Biochemist: The target is an EfeO-type cupredoxin-like domain-containing protein from an unclassified Bdellovibrio, and the binder is an antibody Fv.

Target sequence: MKKIFIALVAILNLQIAYAKDKPQTISLSVTENGFEPSEIKVKPGTHVILKVTRKTDQTCATEIQIKEKKIKQKLDKDKVATVDIGTLQKGDIRFACGMDMISGHIIAE

Starting design: VH: QVQLKESGPGLVAPSQSLSITCTVSGFSLTRYSVHWVRQPPGKGLEWLGVITAGGNTNYNSALMSRLSINRDNSKSQVFLKLNSLQTDDTAIYYCARDPGPNTPGFGYWGQGTLVTVSA VL: DIQMTQSPASLSASVGETVTITCRASENISNMLAWYQHKQGKSPQLLVYNAKNLAEGVPSRFSGSGSGTQFSLKINSLQPEDFGSYYCQHYMKYPFTFGGGTKLEIK

Folding the sequences together gives this model.
């Protein structure tokens, strides 16, 4: 009785922890056409991690910035950059190249 | 529909300051950068500066000591100020924006406003 | 600052001809180059971005080429409405300098 109850509580706590902390990983490419995708939709309360790969030298996006999160990160060609956005509230989060010439959006709704 | 429109003083005396307003519609200044460009009579286009979507500014190196760009997001207005005017500051002044996400360059332009600097 | 050297400064051609305008950057700007058309009394119009991509609504007789430091704008089958001035501009880093321009006159 007590051993089964302790095991059920432990399993439940692990499942709750994984559900609360599991981030949604979203792949983002930089090509000659800019950010792909340029629009990302998630539900409010989602913890978002971007995996960003610059696939070309023919872009102004050698750097990604997200002003609302104070993120500015270099994008080395053909290397995955991990950008932790955190948990998003309802709204629109803009990401842009370092020169603020091209951009995309993460929409939580 | 995206629109930009410049409004300026027309005629200004040397040594005074120039103020030009770019009024925008169809987009938010917090989501797009606005650039300023001028063309003196008989000369080419000259990039003056930018206010980015994030509110940062950058200026033409030759003019940066006399030039400032500010904005009022709630009024959808961007302001260009150029101090210590000289006659060679006579030009048509434009504000401009990129076409949209992933499309750099200046795809939207105001109609331009002529400013003449003359005694 | 990156300097943009544009040539020729002026050019005369007849309707139906093909013309080419060149632009040289003082340092590598990758593909970060735009071309504009500017007619007297009108606002500039974006023709090409990222060196090769036609802007929306631009006729297919316009084409851009190049990368690095050497770029060209080609106008096939020149039309009467194509006369005016043409400018290249880089956006590799601030300041976003323009080339000196090319005045295209129709004979």
């Amino acid at each position: 009785m007590k051993k089964i109850f302790i095991a059920l509580v432990a399993i439940l706590n692990l499942q709750i922890a994984y559900a609360k902390d599991k981030p949604q990983t979203i792949s983002l490419s930089v090509t000659e056409n800019g950010f792909e995708p340029s629009e990302i939709k998630v539900k409010p309360g989602t913890h978002v991690i971007l995996k960003v790969t610059r696939k070309t030298d023919q872009t102004c996006a050698t750097e990604i910035q997200i002003k609302e999160k104070k993120i500015k990160q270099k994008l080395d060609k053909d290397k995955v950059a991990t950008v932790d956005i955190g948990t998003l509230q309802k709204g629109d989060i803009r990401f842009a190249c370092g020169m603020d010439m091209i951009s995309g959006h993460i929409i939580a709704e | 529909q995206v629109q930009l429109k410049e409004s300026g003083p027309g005629l200004v005396a040397p040594s005074q300051s120039l103020s030009i307003t770019c009024t925008v519609s169809g987009f938010s200044l917090t989501r797009y950068s606005v650039h300023w460009v001028r063309q003196p009579p008989g000369k080419g286009l000259e990039w003056l500066g930018v206010i980015t979507a994030g509110g940062n500014t950058n200026y033409n190196s030759a003019l940066m000591s006399r030039l400032s760009i500010n904005r009022d997001n709630s009024k959808s207005q961007v302001f260009l100020k150029l101090n210590s005017l000289q006659t060679d500051d006579t030009a048509i002044y434009y504000c401009a924006r990129d076409p949209g996400p992933n499309t750099p360059g200046f795809g939207y332009w105001g109609q331009g406003t002529l400013v003449t600097v003359s005694a | 600052d990156i300097q943009m050297t544009q040539s020729p400064a002026s050019l005369s051609a007849s309707v139906g001809e093909t013309v080419t305008i060149t632009c040289r950057a003082s340092e590598n700007i990758s593909n970060m180059l735009a071309w504009y058309q500017h007619k007297q009394g009108k606002s500039p119009q974006l023709l090409v971005y990222n060196a090769k991509n036609l802007a929306e609504g631009v006729p297919s007789r316009f084409s851009g080429s190049g990368s690095g430091t050497q770029f060209s704008l080609k106008i096939n089958s020149l039309q009467p409405e194509d006369f005016g001035s043409y400018y290249c501009q880089h956006y590799m880093k601030y300041p976003f300098t323009f080339g000196g321009g090319t005045k295209l006159e129709i004979k």

How does the antibody sit?

Structural biologist: All structures and binding effects here are computed, not measured. Numbering runs sequentially along each chain.

Light-chain Tyr91, Tyr94 and Phe96 gather around target Met99 and Met101, while heavy-chain Ser33, Thr52 and Ala53 meet Asp100 in the same target loop. Heavy-chain Arg31 forms a salt bridge with target Asp92. CDR-H3 lies against target Asn33 to Phe35 and Ile102, and CDR-L1 against target Gln58 to Cys60.

Biochemist: Does the heavy-chain N102S mutant lose affinity?

Structural biologist: Yes, predicted affinity falls. Asn102 rests against target Asn33, Gly34 and Phe35 and hydrogen-bonds to the Phe35 backbone. Serine may be too short to do that, but the mutant has no reliable pose to confirm it.

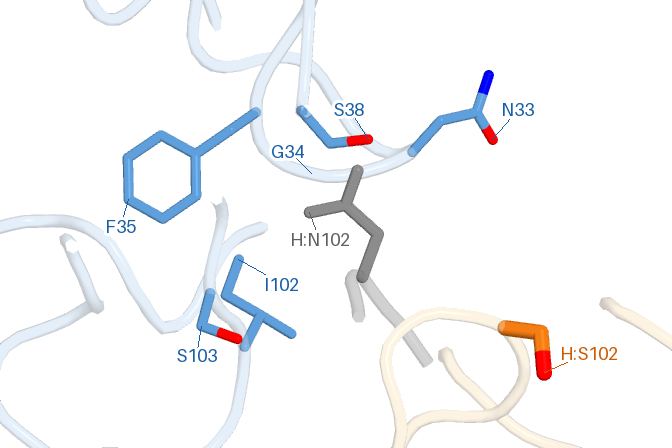
Heavy-chain N102S near target Asn33, Gly34 and Phe35, with the old side chain gray, the new one orange and target residues blue. Here and below, any dashes link polar atoms that lie close in one sampled model; a bond that most other predictions lack is treated as absent in the text.

Biochemist: How would you categorise heavy-chain S33R/N102R?

Structural biologist: As affinity-reducing, by prediction. Bulky arginines replace small residues that hydrogen-bond to target Asp100 and Phe35. Crowding is plausible, though the binding mode is uncertain and either mutation could be responsible.

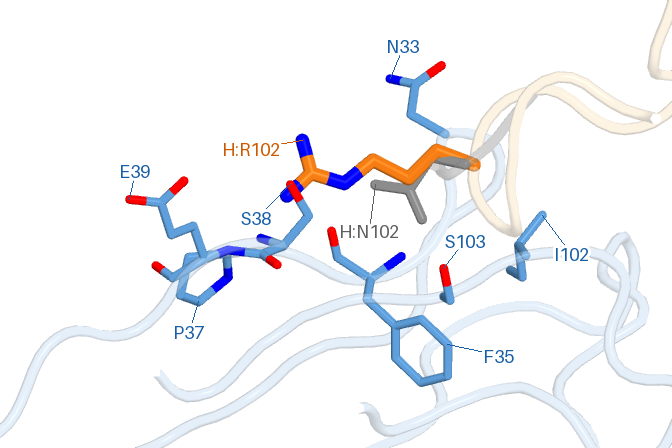
Heavy-chain N102R near target Asn33, Phe35 and Ser38.

Biochemist: Does heavy-chain N102T with light-chain N31D retain, exceed or fall short of the starting design's binding?

Structural biologist: It is predicted to fall short. Besides altering the contact with target Phe35, it puts a charge where light-chain Asn31 leans on target Gln58. The new contacts cannot be placed with confidence.

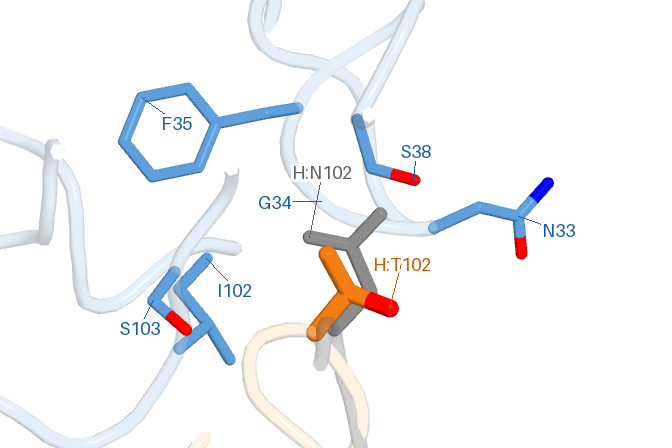
Heavy-chain N102T near target Asn33, Gly34 and Phe35.

Biochemist: Is heavy-chain N102D with light-chain F96L enhancing, neutral or detrimental?

Structural biologist: Detrimental to computed affinity. Aspartate lacks asparagine's hydrogen-bond donor, and leucine offers target Met99 and Met101 less surface than the phenylalanine ring. Without a dependable pose, both explanations are inferences.

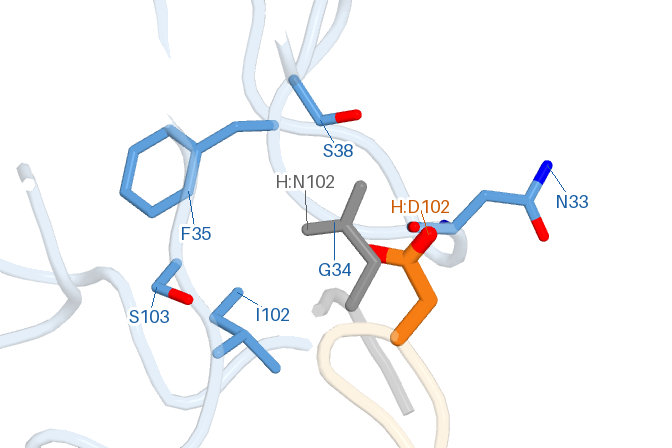
Heavy-chain N102D near target Gly34, Phe35 and Ser38.

Biochemist: Is binding diminished by heavy-chain P101I/N102Q with light-chain S30K/N31I?

Structural biologist: No, predicted binding is about the same. In the heavy chain, Gln102 loses the bond to target Phe35, while Ile101 gains packing against target Ser38 and Ser103. In the light chain, Lys30 hydrogen-bonds to the backbone of target Asp57 and Thr59, and Ile31 contacts target Glu32 and Gln58. Gains may offset the loss, and the starting design stays.

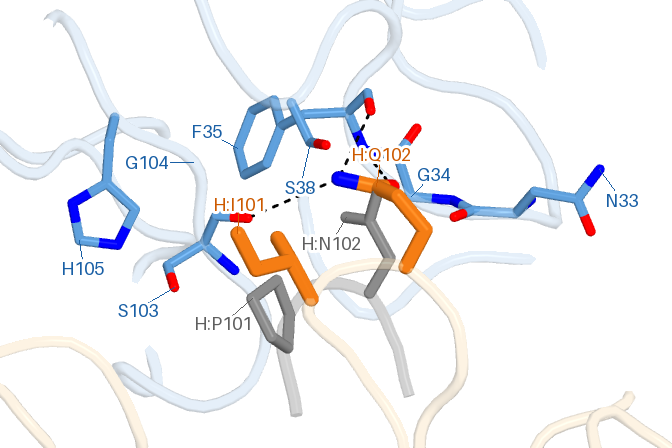
Heavy-chain P101I/N102Q near target Phe35, Ser38 and Ser103.

Biochemist: If heavy-chain P101L and light-chain Y91S were made, would binding suffer?

Structural biologist: Yes, it is expected to. Pro101 only grazes target Ser103, but Tyr91 lies against target Met101. Losing that ring is a plausible cause, although the mutant's placement is unresolved and the mutations are not separated.

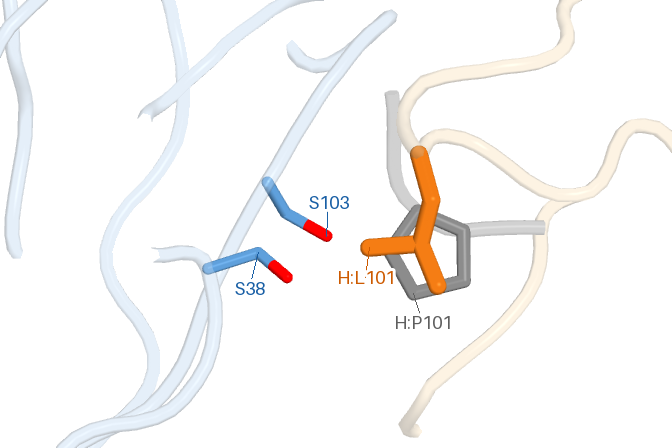
Heavy-chain P101L near target Ser38 and Ser103.

Biochemist: Does heavy-chain T103D lose affinity?

Structural biologist: Yes, in the prediction. Thr103 hardly reaches target Ile102, and no trustworthy pose emerges with aspartate, so the contacts do not explain this loss.

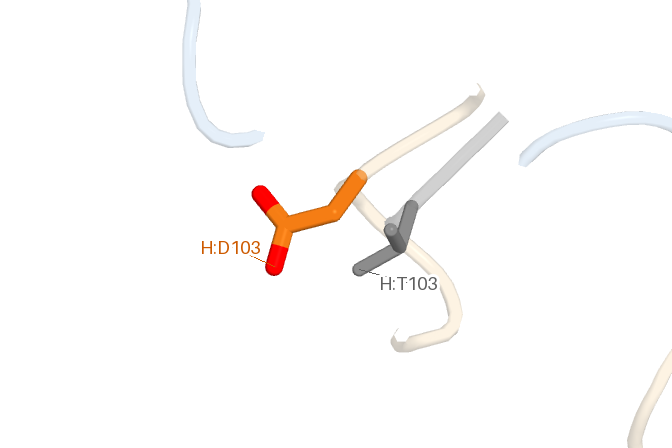
Heavy-chain T103D, with no target residue close enough to draw.

Biochemist: How would you categorise heavy-chain N102T alone?

Structural biologist: It reduces predicted affinity. Its pose is uncertain, but as with serine, a short hydroxyl side chain probably cannot replace the amide that reaches the target Phe35 backbone.

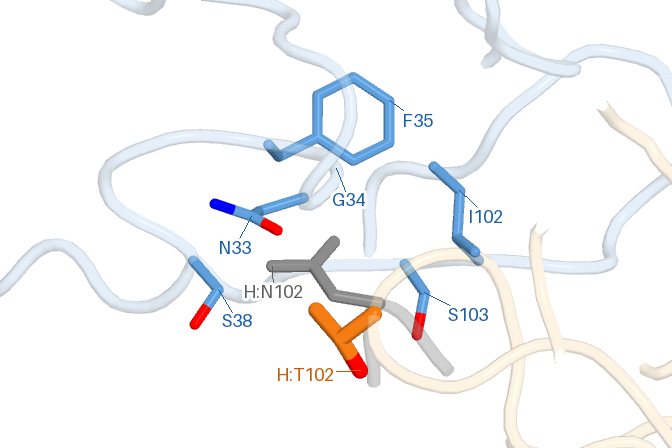
Heavy-chain N102T near target Gly34, Phe35 and Ser38.

Biochemist: Does light-chain M92L retain, exceed or fall short of the starting design's binding?

Structural biologist: It retains it in the model, and is not carried forward. Either residue merely brushes target Met99. Elsewhere, heavy-chain Gly54 and Pro101 gain backbone hydrogen bonds to target Asp100 and Ser103, while heavy-chain Asn102 loses its packing against target Asn33.

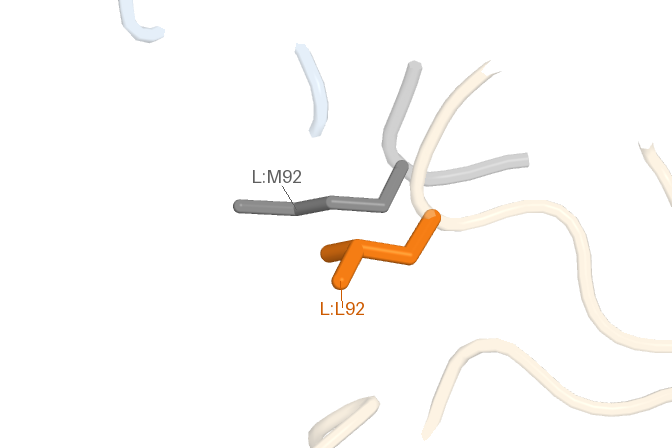
Light-chain M92L, with no target residue close enough to draw.

Biochemist: Classify heavy-chain R31K with light-chain N31D.

Structural biologist: Detrimental to predicted affinity. Arg31 pairs with target Asp92 and rests on target His105. Lysine keeps the charge but lacks the flat guanidinium group, which may matter. However, the pose is unsettled, and the aspartate near target Gln58 could equally be responsible.

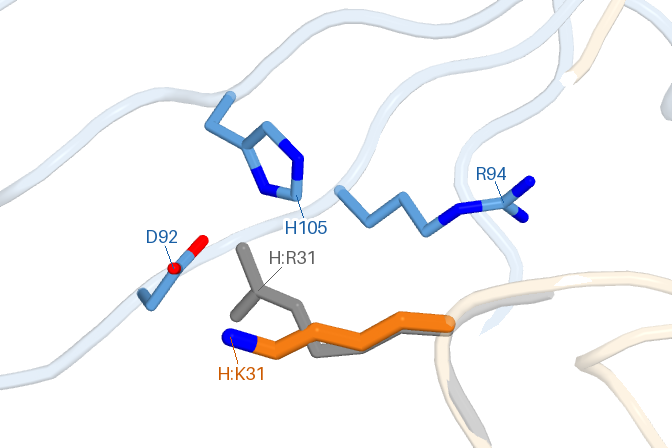
Heavy-chain R31K near target Asp92, Arg94 and His105.

Biochemist: Is binding diminished by heavy-chain A53K with light-chain M32H?

Structural biologist: Yes, modelled binding is diminished. Ala53 sits against target Arg94, where lysine could be crowded or repelled. Histidine may also fit target Thr59 and Cys60 less well than flexible Met32. There is no firm pose to check either idea.

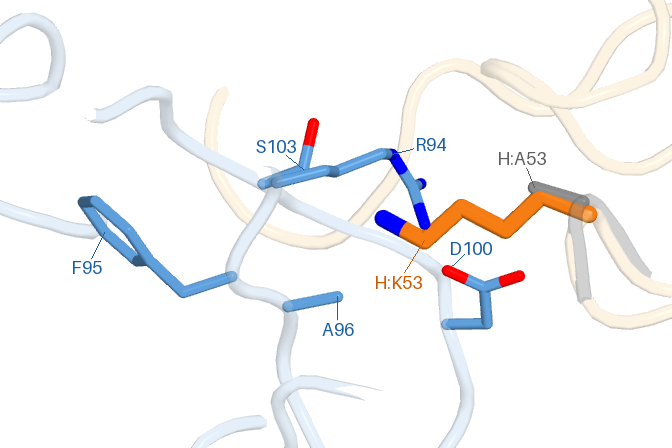
Heavy-chain A53K near target Arg94 and Asp100.

Biochemist: Would binding suffer with heavy-chain R31Y and light-chain S30K?

Structural biologist: No, predicted binding improves greatly, making this the best design so far. Tyr31 trades the salt bridge for a hydrogen bond to target Asp92 and still lies against target His105, so a positive charge seems dispensable there. Lys30 hydrogen-bonds to the backbone of target Asp57, which serine scarcely reaches. Backbone hydrogen bonds also appear from heavy-chain Pro101 to target Ser103 and from light-chain Asn31 to target Gln58. Both mutations carry forward, and neither can take sole credit.

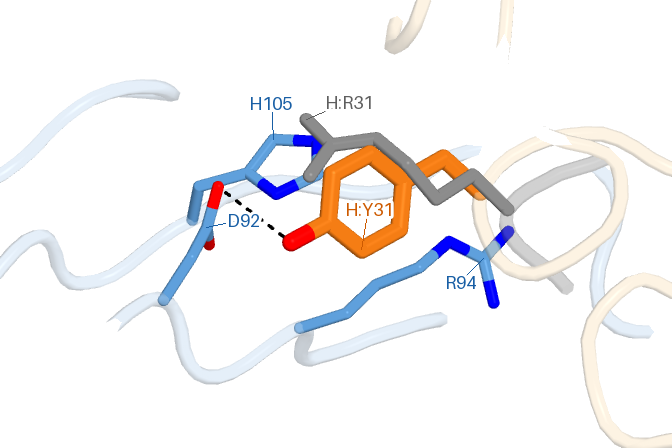
Heavy-chain R31Y near target Asp92, Arg94 and His105.

Biochemist: On that background, does heavy-chain A53G/P101I lose affinity?

Structural biologist: Yes, the predicted loss is large. Gly53 gives up alanine's packing against target Arg94 and its backbone bond to target Asp100. Ile101 touches target Ser38, and its backbone bonds to target Gly34 instead of Ser103. Light-chain Tyr94 loses its bond to target Met99, although heavy-chain Asn56 gains one to target Asp100. Together these suggest a shifted interface.

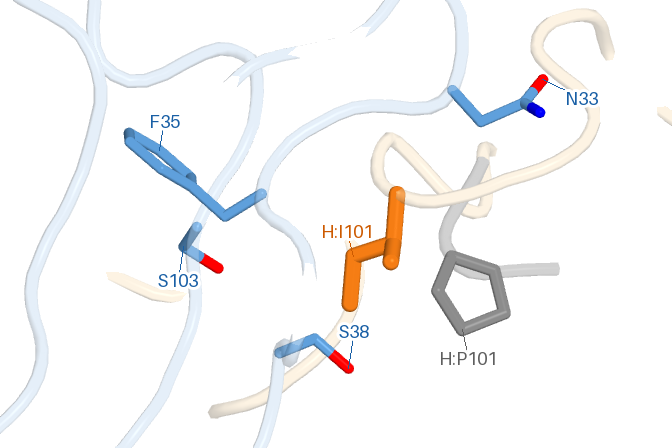
Heavy-chain P101I near target Phe35, Ser38 and Ser103.

Biochemist: How would you categorise heavy-chain P104L?

Structural biologist: As affinity-enhancing in the prediction, so it is kept. In the best design so far, Pro104 contacts target Met101, whereas leucine covers both Met101 and Ile102, probably filling this hydrophobic patch better. Target Met101 also exchanges light-chain Tyr91 for light-chain Tyr94 and heavy-chain Ser33 as neighbours, and heavy-chain Asn56 gains a hydrogen bond to target Asp100.

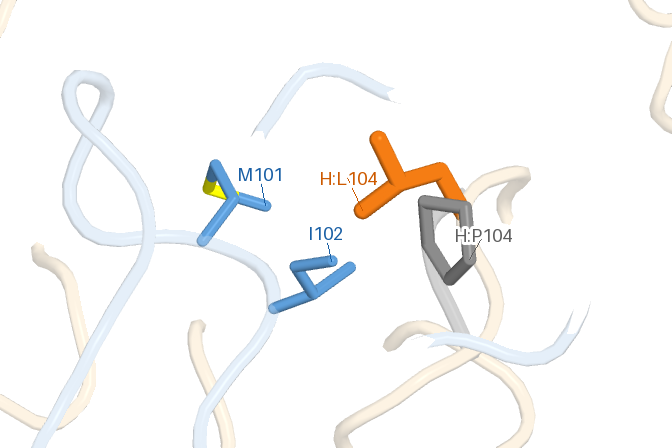
Heavy-chain P104L near target Met101 and Ile102.

Biochemist: Does heavy-chain P101I/L104I match, exceed or fall short of the best design so far?

Structural biologist: It exceeds it in computed binding, and both mutations stay. Ile101 keeps the backbone bond with target Ser103, and Ile104 still covers target Met101 and Ile102. These unchanged contacts do not explain the gain, but Ile101 is evidently not harmful in every setting.

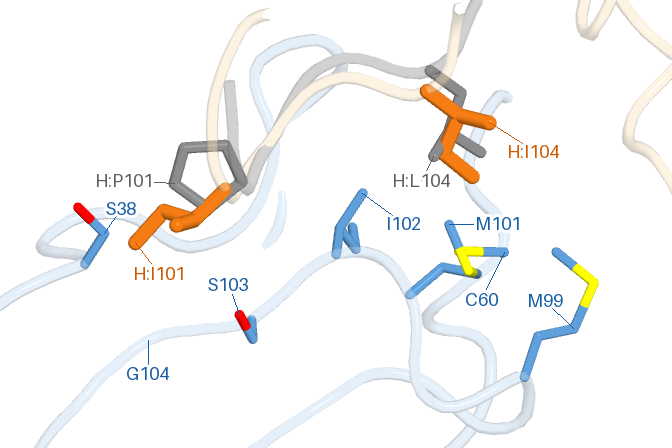
Heavy-chain P101I/L104I near target Met101, Ile102 and Ser103.

Biochemist: Classify heavy-chain S33N/N56T/F106A with light-chain N31I.

Structural biologist: Enhancing for predicted affinity, and all are carried forward. In the heavy chain, Asn33 adds a hydrogen bond to the target Met101 backbone, perhaps through its longer reach. Thr56 keeps the bonds to target Lys67 and Asp100 while adding packing against the latter. Neither residue at position 106 has a steady target contact.

Light-chain Ile31 keeps its hold on target Gln58 and extends to target Glu32. Elsewhere, heavy-chain Val50 replaces heavy-chain His35 against target Met101, while heavy-chain Tyr31 and light-chain Lys30 gain packing against target Asp92 and Gln58 respectively. The benefit cannot be assigned to any single mutation.

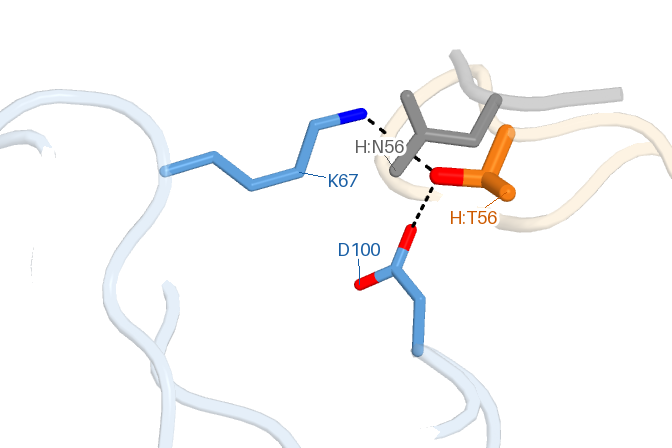
Heavy-chain N56T near target Lys67 and Asp100.

Biochemist: Is binding diminished in the heavy-chain I101L mutant?

Structural biologist: No, predicted binding is about the same, so isoleucine stays. Both residues bond to target Ser103 backbone to backbone, which may be why this similar side chain is tolerated.

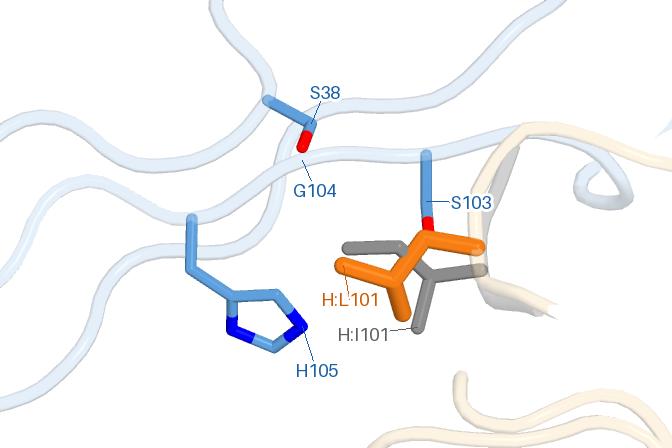
Heavy-chain I101L near target Ser38, Ser103 and His105.

Biochemist: Which design is best overall?

Structural biologist: The one with heavy-chain R31Y/S33N/N56T/P101I/P104I/F106A and light-chain S30K/N31I. It is predicted to bind far better than the start, with a confidently modelled interface.

Final design: VH: QVQLKESGPGLVAPSQSLSITCTVSGFSLTYYNVHWVRQPPGKGLEWLGVITAGGTTNYNSALMSRLSINRDNSKSQVFLKLNSLQTDDTAIYYCARDPGINTIGAGYWGQGTLVTVSA VL: DIQMTQSPASLSASVGETVTITCRASENIKIMLAWYQHKQGKSPQLLVYNAKNLAEGVPSRFSGSGSGTQFSLKINSLQPEDFGSYYCQHYMKYPFTFGGGTKLEIK

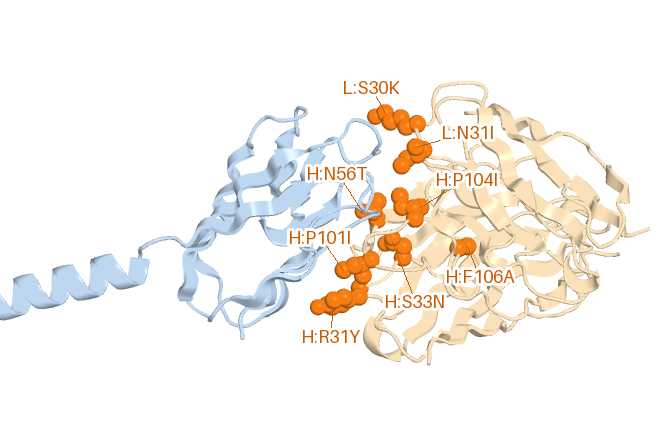
The whole final complex, with the target pale blue, the binder pale orange and side chains that differ from the start as orange spheres.

Biochemist: What does this target want from a binder?

Structural biologist: The predictions favor hydrophobic cover over target Met99, Met101 and Ile102, supplied by light-chain Tyr94 and Phe96, heavy-chain Val50, and a leucine or isoleucine at heavy-chain position 104, the only site where a lone mutation gives a gain. Beside that patch they favor compact polar residues: heavy-chain Thr52 and Thr56 for target Asp100, and heavy-chain Asn33 and Asn102 for the target backbone at Met101 and Phe35.

At the edges, on evidence from combined mutations, they favor heavy-chain Tyr31 against target Asp92 and His105, and light-chain Lys30 and Ile31 along target Asp57 to Thr59. Heavy-chain position 101 accepts isoleucine or leucine with its backbone paired to target Ser103.

They argue against replacing heavy-chain Asn102 or putting aspartate at heavy-chain position 103. Less certainly, because these changes come in combinations, they disfavor replacing heavy-chain Ala53, removing the rings of light-chain Tyr91 or Phe96, and putting aspartate at light-chain position 31.